A tyrosine stands out as the only aromatic residue in a largely helical site otherwise lined with aliphatic, polar and charged side chains. The site belongs to an Escherichia coli protein annotated as containing a TcdB toxin N-terminal helical domain, and the binder is a nanobody. Nothing here comes from a binding experiment: every structure and outcome is computed.

Target sequence: MSPKDKKLIKILKDEIRTYISLPEKNSRKGIESLKNQASILEKLRADVSPVVQDNISEIISSLHSEYKSLKVEIDKKFM

Starting nanobody: QVQLVESGGGLVQAGGSLRLSCAASGSISRFRSMGWYRQAPGKQRELVATIGITGKLRYADSVKGRFTISRDNAKNTVYLQMNSLKPEDTAVYYCRHRELGDDDFGDYWGQGTQVTVSS

This is the structural model for those sequences.
């Protein structure tokens, strides 16, 4: 694993820690965190083997599903 | 580097309940997704329930309201409480962990536990 990828994993872990600690995930901070997590995972996926790419892709899919759910909640708040 | 051991399967009558357990040992990352999958004879393995890396719970439509996934982080164990069991729930149930390790990504499966629901 490259030094660049190790740095990205550290940043990702910090972002997940921040997300879990948010008092309200259905917020702009929560949406931004999910976007940041997905962005980091996309970068990691580009540099890894096909087996690892599949694992990363499933994590990204889970984050996109959660992002959609939170976005719907937030949009309803501003009606 | 992670071993998963399922337990709690067995034979039960329709309408009954079972609780599956999956104990993890070895080098366990706190950044992990955990879940249960099942495979009936002649069918593809399918997702039953997961706890994502962020803690988000997800369920297959066929089990919503009847099954509950939970975890005990102190024991490194994930549970599946299965209520109102139906014959179509008959399958081998597998525990799966996906982990962000320090140097790699882990993907681990248990050996499976049989659940048989008689009518």
């Amino acid at each position: 694993m490259s030094p660049k990828d190790k740095k990205l994993i550290k940043i990702l872990k910090d972002e997940i820690r921040t997300y879990i600690s948010l008092p309200e995930k259905n917020s702009r901070k929560g949406i931004e965190s999910l976007k940041n997590q997905a962005s980091i995972l996309e970068k990691l996926r580009a540099d890894v083997s096909p087996v690892v790419q599949d694992n990363i892709s499933e994590i990204i899919s889970s984050l996109h599903s959660e992002y959609k759910s939170l976005k719907v909640e937030i949009d309803k708040k501003f009606m | 580097q992670v071993q998963l051991v399922e337990s709690g399967g067995g034979l039960v009558q329709a309408g009954g309940s079972l609780r599956l357990s999956c104990a993890a040992s070895g080098s366990i990352s706190r950044f992990r997704s955990m879940g249960w999958y099942r495979q009936a004879p002649g069918k593809q393995r399918e997702l039953v329930a997961t706890i994502g890396i962020t803690g988000k719970l997800r369920y297959a439509d066929s089990v919503k309201g009847r099954f509950t996934i939970s975890r005990d982080n102190a024991k490194n164990t994930v549970y599946l409480q299965m209520n109102s069991l139906k014959p179509e729930d008959t399958a081998v149930y597998y525990c799966r962990h996906r982990e962000l390790g320090d140097d790699d990504f882990g993907d681990y499966w248990g050996q499976g536990t049989q659940v048989t629901v008689s009518s």

Residues are numbered sequentially along each chain, not by an antibody scheme. Substitutions are always in the binder, and each candidate is built on and compared with the best design so far.

## Positions 102 and 104

How do glutamate in place of Asp102 and threonine in place of Asp104 affect recognition of the target? Predicted recognition improves, and both are kept. In CDR3, Glu102 preserves the salt bridge to target Lys13, while position 104 still only grazes target Met1. These contacts do not explain the gain.

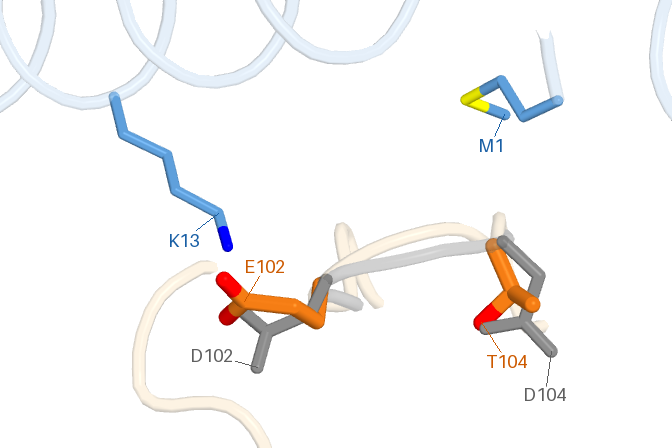
Glu102 and Thr104 with target Met1 and Lys13, showing old side chains in gray, new ones in orange and target residues in blue. Only one of the repeated predictions is pictured each time, with dashes for its possible hydrogen bonds; the text follows the consensus of the predictions, so the two can differ.

## Position 106

Does tyrosine in place of Gly106 weaken binding? Yes, in the prediction it does. The glycine brushes target Asn55, whereas the tyrosine finds no steady partner. Neighbouring Phe105 gains contact with target Leu41 and Ile59, to no net benefit.

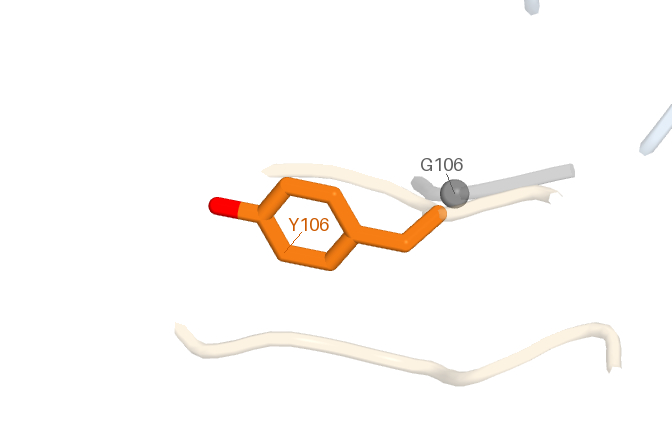
Tyrosine in place of Gly106, with no target residue near enough to draw.

## Positions 31 and 105

Do tryptophan in place of Phe31 and leucine in place of Phe105 make a better or a worse binder? A far worse one is predicted, with no reliable placement on the target. Phe31, in CDR1, lies against target Lys13, Ile16 and Arg17, while Phe105 meets target Met1, Leu44, Val52 and Ile56. Both replacements are hydrophobic, so shape may be the problem at either position.

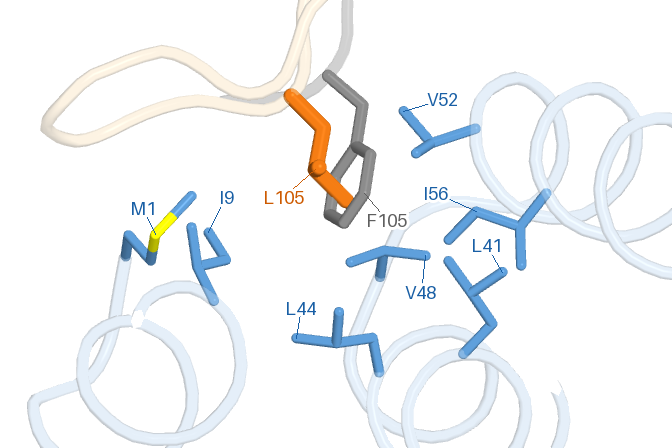
Leucine in place of Phe105, with target residues including Leu44, Val52 and Ile56.

## Positions 31 and 105 again

With glutamate in place of Phe31 and histidine in place of Phe105, should we expect improvement? No, expect a steep decline, with no convincing bound structure. Glutamate might seem to suit target Lys13 and Arg17, but Phe31 also covers target Ile16, and histidine brings polarity to a greasy patch. Either change could be responsible.

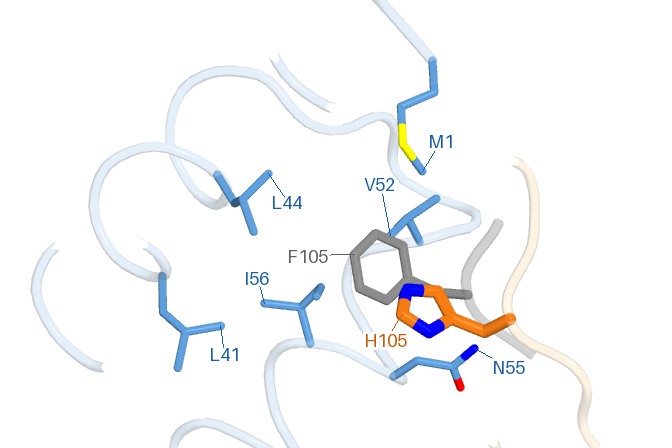
Histidine in place of Phe105, with target residues including Leu44, Val52 and Ile56.

## Positions 105 and 106

What follows from glycine in place of Phe105 and lysine in place of Gly106? Predicted binding is severely impaired, and the binder's position becomes uncertain. The pair removes the side chain facing target Val52 and Ile56 and adds a long, charged one next door; their effects cannot be separated.

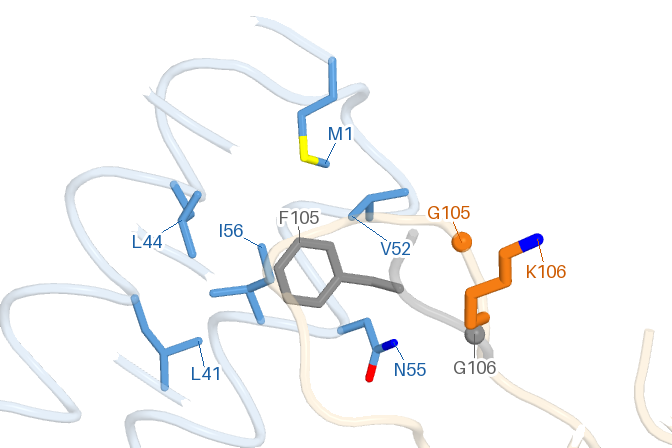
Gly105 and Lys106 laid onto the earlier pose, near target Val52, Asn55 and Ile56.

## Positions 56, 98 and 107

Do arginine in place of Lys56, leucine in place of Arg98 and glycine in place of Asp107 make a weaker binder? No, a stronger one is predicted, and all three carry forward. Arg56, in CDR2, stays against target Glu66. Leu98 gives up a salt bridge to target Glu58 but nestles against target Asn55, Glu58 and Ile59, while Gly107 eases away from Asn55.

The binder's framework Tyr37 now hydrogen-bonds to Glu58 and its Arg96 to Asn55, although its Glu102 loses the bridge to target Lys13. Hydrophobic packing with new polar partners plausibly outweighs the lost charge pairs.

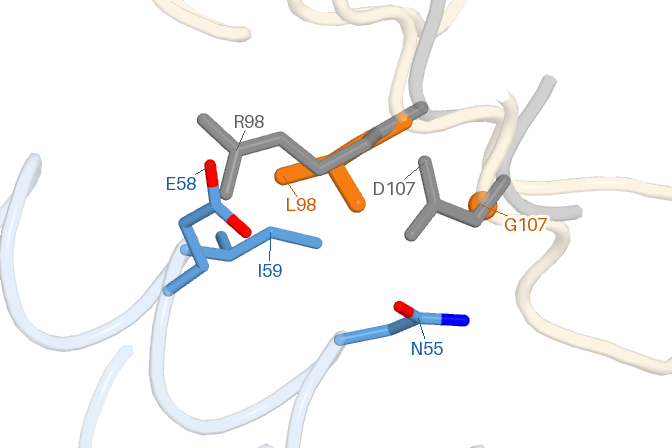
Leu98 and Gly107 with target Asn55, Glu58 and Ile59.

## Positions 54, 58 and 96

What happens to recognition with leucine in place of Thr54, histidine in place of Arg58 and asparagine in place of Arg96? It suffers badly in the model, which finds no dependable pose. Thr54 touches target Tyr19 and hydrogen-bonds to target Glu66, Arg58 rests on target Ser65, and Arg96 pairs with target Glu58. Leucine's side chain cannot hydrogen-bond and asparagine has no charge, so several supports probably go together.

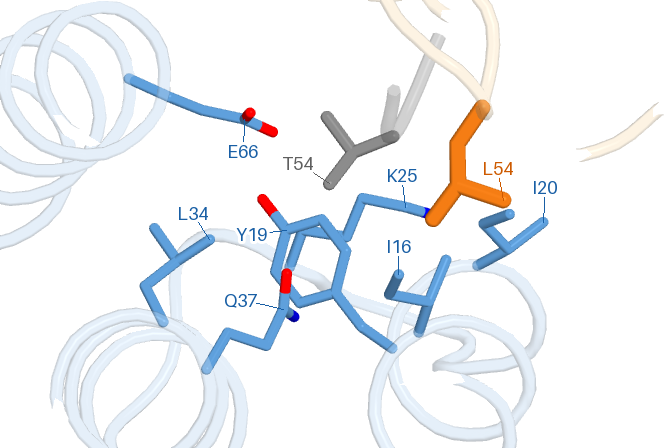
Leu54 laid onto the earlier pose, near target Ile16, Tyr19 and Glu66.

## Positions 53, 101 and 107

Do valine in place of Ile53, threonine in place of Gly101 and asparagine in place of Gly107 weaken binding? Yes, sharply by prediction, leaving no trustworthy complex. Valine shortens the side chain touching target Ile16. The backbone of Gly101 hydrogen-bonds to target Lys13, and a branched residue might disturb that geometry.

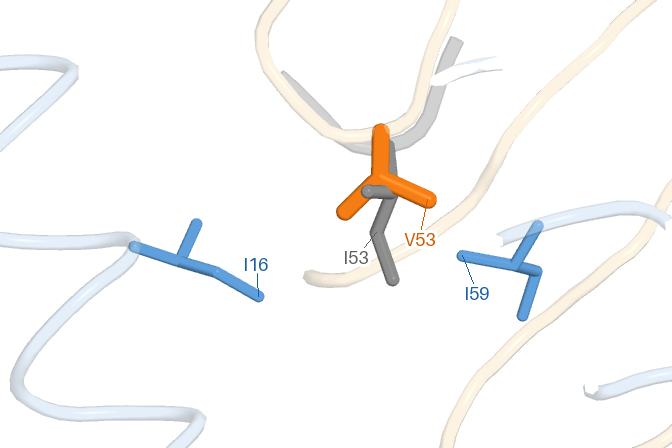
Valine in place of Ile53, with target Ile16 and Ile59.

## Positions 54 and 107

Is the binder better or worse with methionine in place of Thr54 and leucine in place of Gly107? It is predicted to be far worse. Met54 reaches target Ile16, Tyr19, Leu34, Gln37 and Leu63 but forfeits the hydrogen bond to target Glu66. Leu107 presses on target Asn55, while binder Leu98 and Phe105 lose some packing. A wider hydrophobic footprint need not mean a better fit.

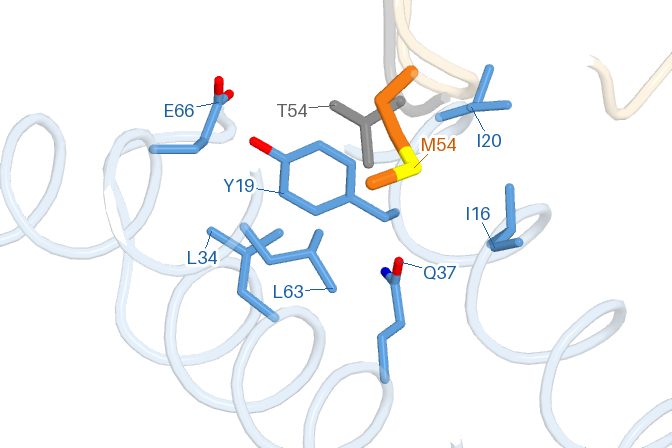
Methionine in place of Thr54, with target residues including Tyr19, Leu63 and Glu66.

## Positions 53 and 104

Should methionine in place of Ile53 and valine in place of Thr104 bring an improvement? No, a decline is expected. Position 53 trades target Ile16 for Ile59, and position 104 remains at the fringe near target Met1. Flexible methionine may fit less snugly than branched isoleucine, though it is not tested alone.

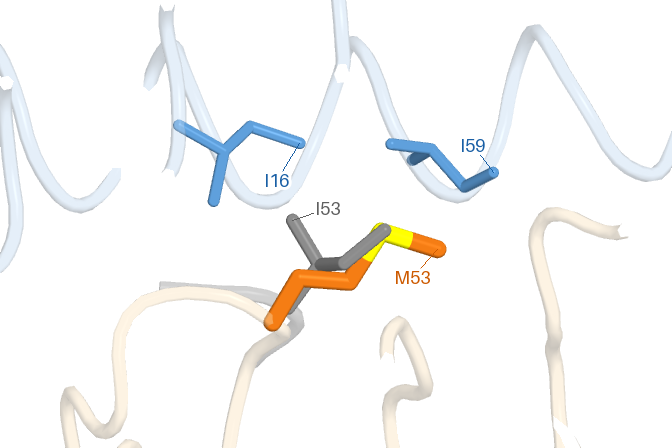
Methionine in place of Ile53, with target Ile16 and Ile59.

## Positions 54, 96 and 98

How does binding respond to isoleucine in place of Thr54, leucine in place of Arg96 and histidine in place of Leu98? It is greatly impaired in the prediction, with no settled pose. The changes remove polar partners of target Glu66, Glu58 and Asn55 and put a polar ring by target Ile59, any of which could hurt.

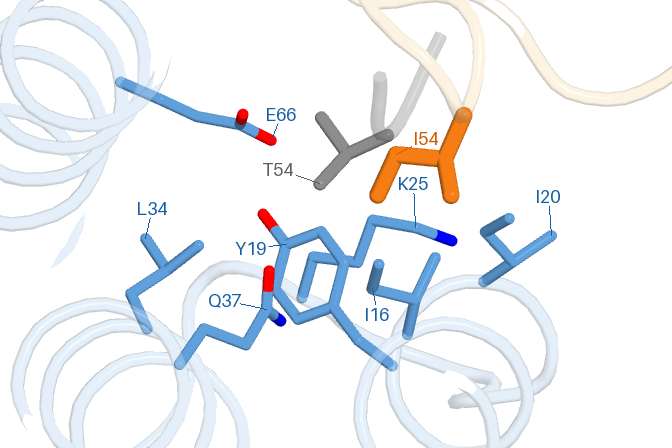
Ile54 laid onto the earlier pose, near target Ile16, Tyr19 and Glu66.

## Positions 58 and 103

Do tyrosine in place of Arg58 and asparagine in place of Asp103 make a weaker binder? Yes, a much weaker one is predicted, without a credible docking position. A rigid ring may sit poorly by target Ser65, and asparagine removes a negative charge beside target Lys6. Those modest contacts hardly explain so large a loss.

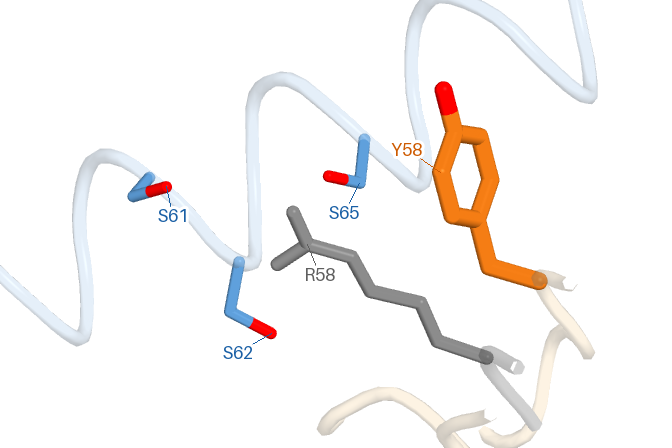
Tyrosine in place of Arg58, with target Ser61, Ser62 and Ser65.

## Position 105

What does valine in place of Phe105 do to recognition? Modelled recognition improves, and valine is kept. The ring's reach to target Ile9, Leu12, Leu41, Leu44, Val52 and Ile59 disappears, but contact with target Ile56 and the backbone hydrogen bond to target Asn55 remain.

Binder Ile53 now also touches target Ile59, and binder Arg58 hydrogen-bonds to target Ser65. A compact, branched side chain may let the whole nanobody seat better. The earlier losses involving this position, all paired with other substitutions, therefore do not show that it needs a ring.

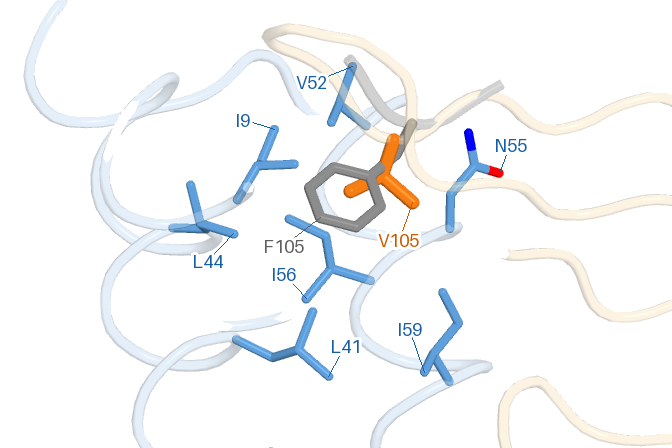
Valine in place of Phe105, with target residues including Val52, Asn55 and Ile56.

## Positions 106 and 107

Do alanine in place of Gly106 and glutamine in place of Gly107 weaken binding? Yes, according to the model. Both positions still only skim target Asn55. Binder Asp103 gains a salt bridge to target Lys6, but binder Arg58 leaves target Ser65 and binder Arg96 loses its hydrogen bond to Asn55, suggesting an indirect cost.

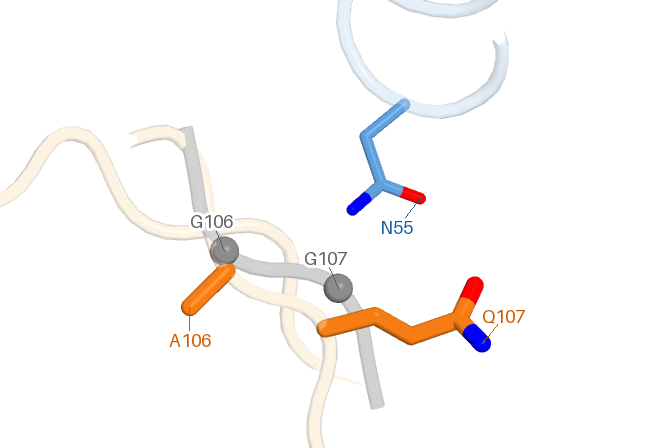
Ala106 and Gln107 with target Asn55.

## Positions 31 and 58

Do tyrosine in place of Phe31 and glutamine in place of Arg58 give a better or a worse binder? Neither: predicted binding is comparable, and the pair is not adopted. Tyr31 keeps the ring's contacts and adds a hydrogen bond to target Arg17. Gln58 bonds to the backbone of target Ser62 instead of to Ser65. The changes may be neutral or may cancel.

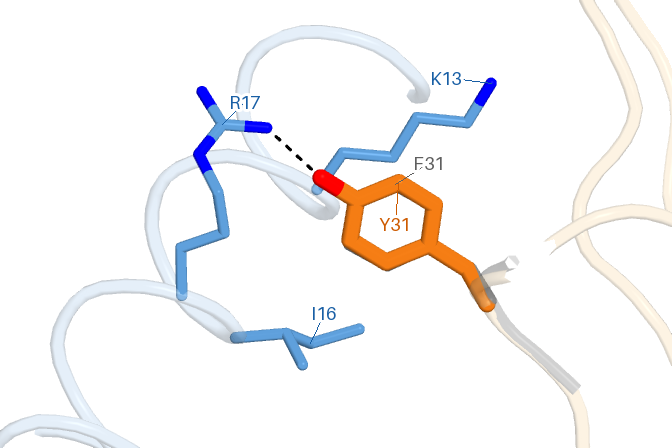
Tyrosine in place of Phe31, with target Lys13, Ile16 and Arg17.

## Positions 54 and 100

Can we expect a gain from histidine in place of Thr54 and aspartate in place of Leu100? No, expect a large decline and no well-defined complex. Histidine may be too bulky to reproduce threonine's bond to target Glu66. Aspartate, although near target Lys13, takes hydrophobic cover away from target Leu12.

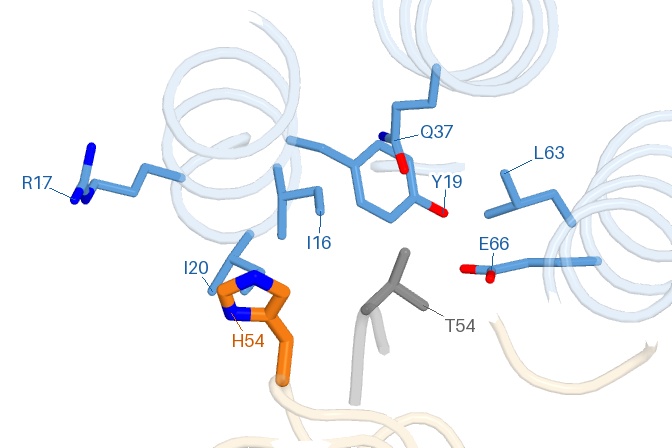
His54 laid out with target residues including Ile16, Tyr19 and Glu66.

## Positions 99 and 106

What is the outcome of glutamine in place of Glu99 and tyrosine in place of Gly106? Predicted binding improves, and both are kept. Position 99 has no steady target contact before or after, and Tyr106 only grazes target Asn55. Binder Asp103 gains contact with target Asp5, but the contacts offer no clear explanation. Tyr106 alone was unfavorable earlier, so its effect may depend on Gln99 or on intervening changes such as Val105.

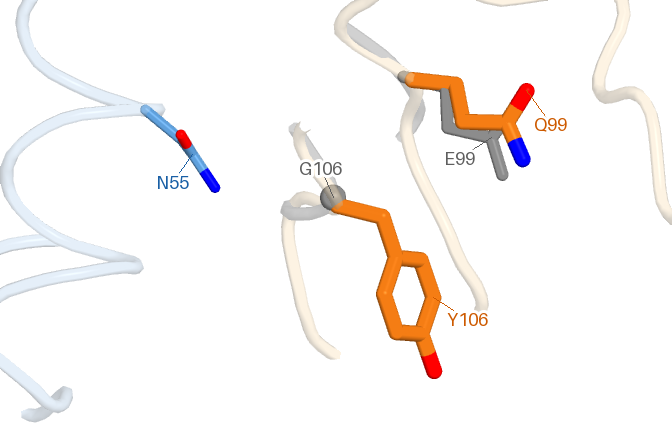
Gln99 and Tyr106 with target Asn55.

## Positions 54 and 56

Do isoleucine in place of Thr54 and tryptophan in place of Arg56 make a weaker binder? Yes, a weaker one is predicted. Ile54 lies against target Ile16 and Tyr19 but drops the hydrogen bond to target Glu66. Trp56 supplies its own bond to Glu66, yet loses arginine's salt bridge to target Glu73. This acidic stretch seems to suit the earlier pair better.

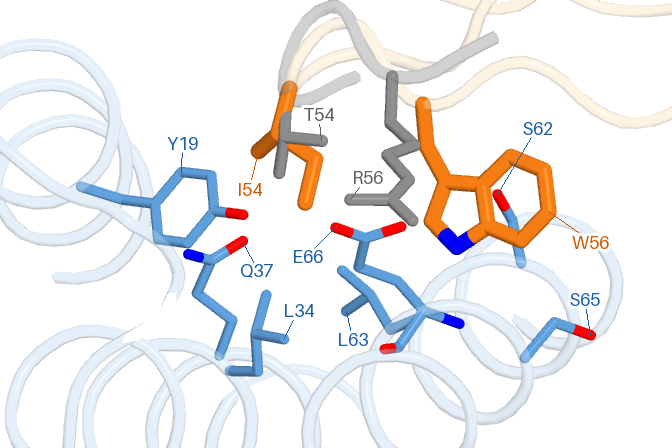
Ile54 and Trp56 with target residues including Tyr19, Ser65 and Glu66.

## Positions 100 and 103

How is recognition affected by phenylalanine in place of Leu100 and leucine in place of Asp103? It is predicted to suffer greatly, with no reliable bound arrangement. The ring may crowd target Leu12 and Lys13, while leucine removes the acid lying by target Met1, Asp5 and Lys6.

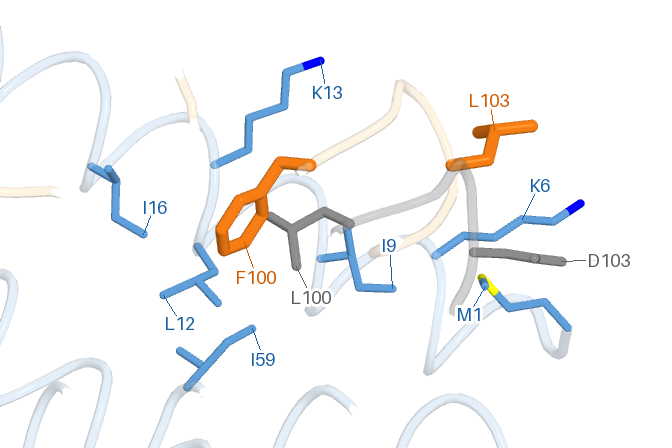
Phe100 and Leu103 with target residues including Lys6, Leu12 and Lys13.

## What this target wants

The best design overall is the candidate that adds Gln99 and Tyr106, retaining Arg56, Leu98, Glu102, Thr104, Val105 and Gly107. It is predicted to bind far better than the starting nanobody, with a confidently modelled interface.

Final design: QVQLVESGGGLVQAGGSLRLSCAASGSISRFRSMGWYRQAPGKQRELVATIGITGRLRYADSVKGRFTISRDNAKNTVYLQMNSLKPEDTAVYYCRHLQLGEDTVYGYWGQGTQVTVSS

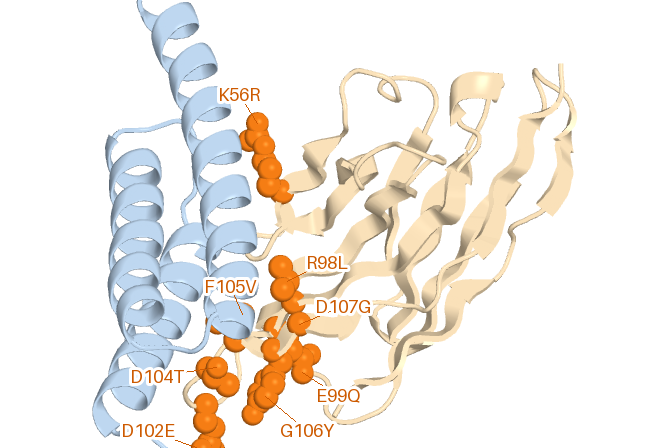
The whole final complex, with the target in pale blue, the binder in pale orange and side chains that differ from the start as orange spheres.

The predictions favor well-sized hydrophobic side chains along the target's helices: Phe31, or perhaps tyrosine, over target Lys13, Ile16 and Arg17; Ile53 and Leu98 by target Ile59; Leu100 on target Leu12; and compact Val105 at target Ile56.

Around these, they favor polar partners: Thr54 beside target Tyr19 and Glu66, Arg56 for target Glu73, Arg58 for target Ser65, Tyr37 and Arg96 for target Glu58, and Asp103 near target Lys6. Glycine appears to suit positions 101 and 107.

They disfavor candidates that replace Thr54 with something larger, strip the charge from Arg96 or Asp103, or put an acid at position 31 or 100. These warnings come from combined substitutions, so each is an inference. Extra contact alone is a poor guide: the one substitution predicted to help by itself makes a side chain smaller.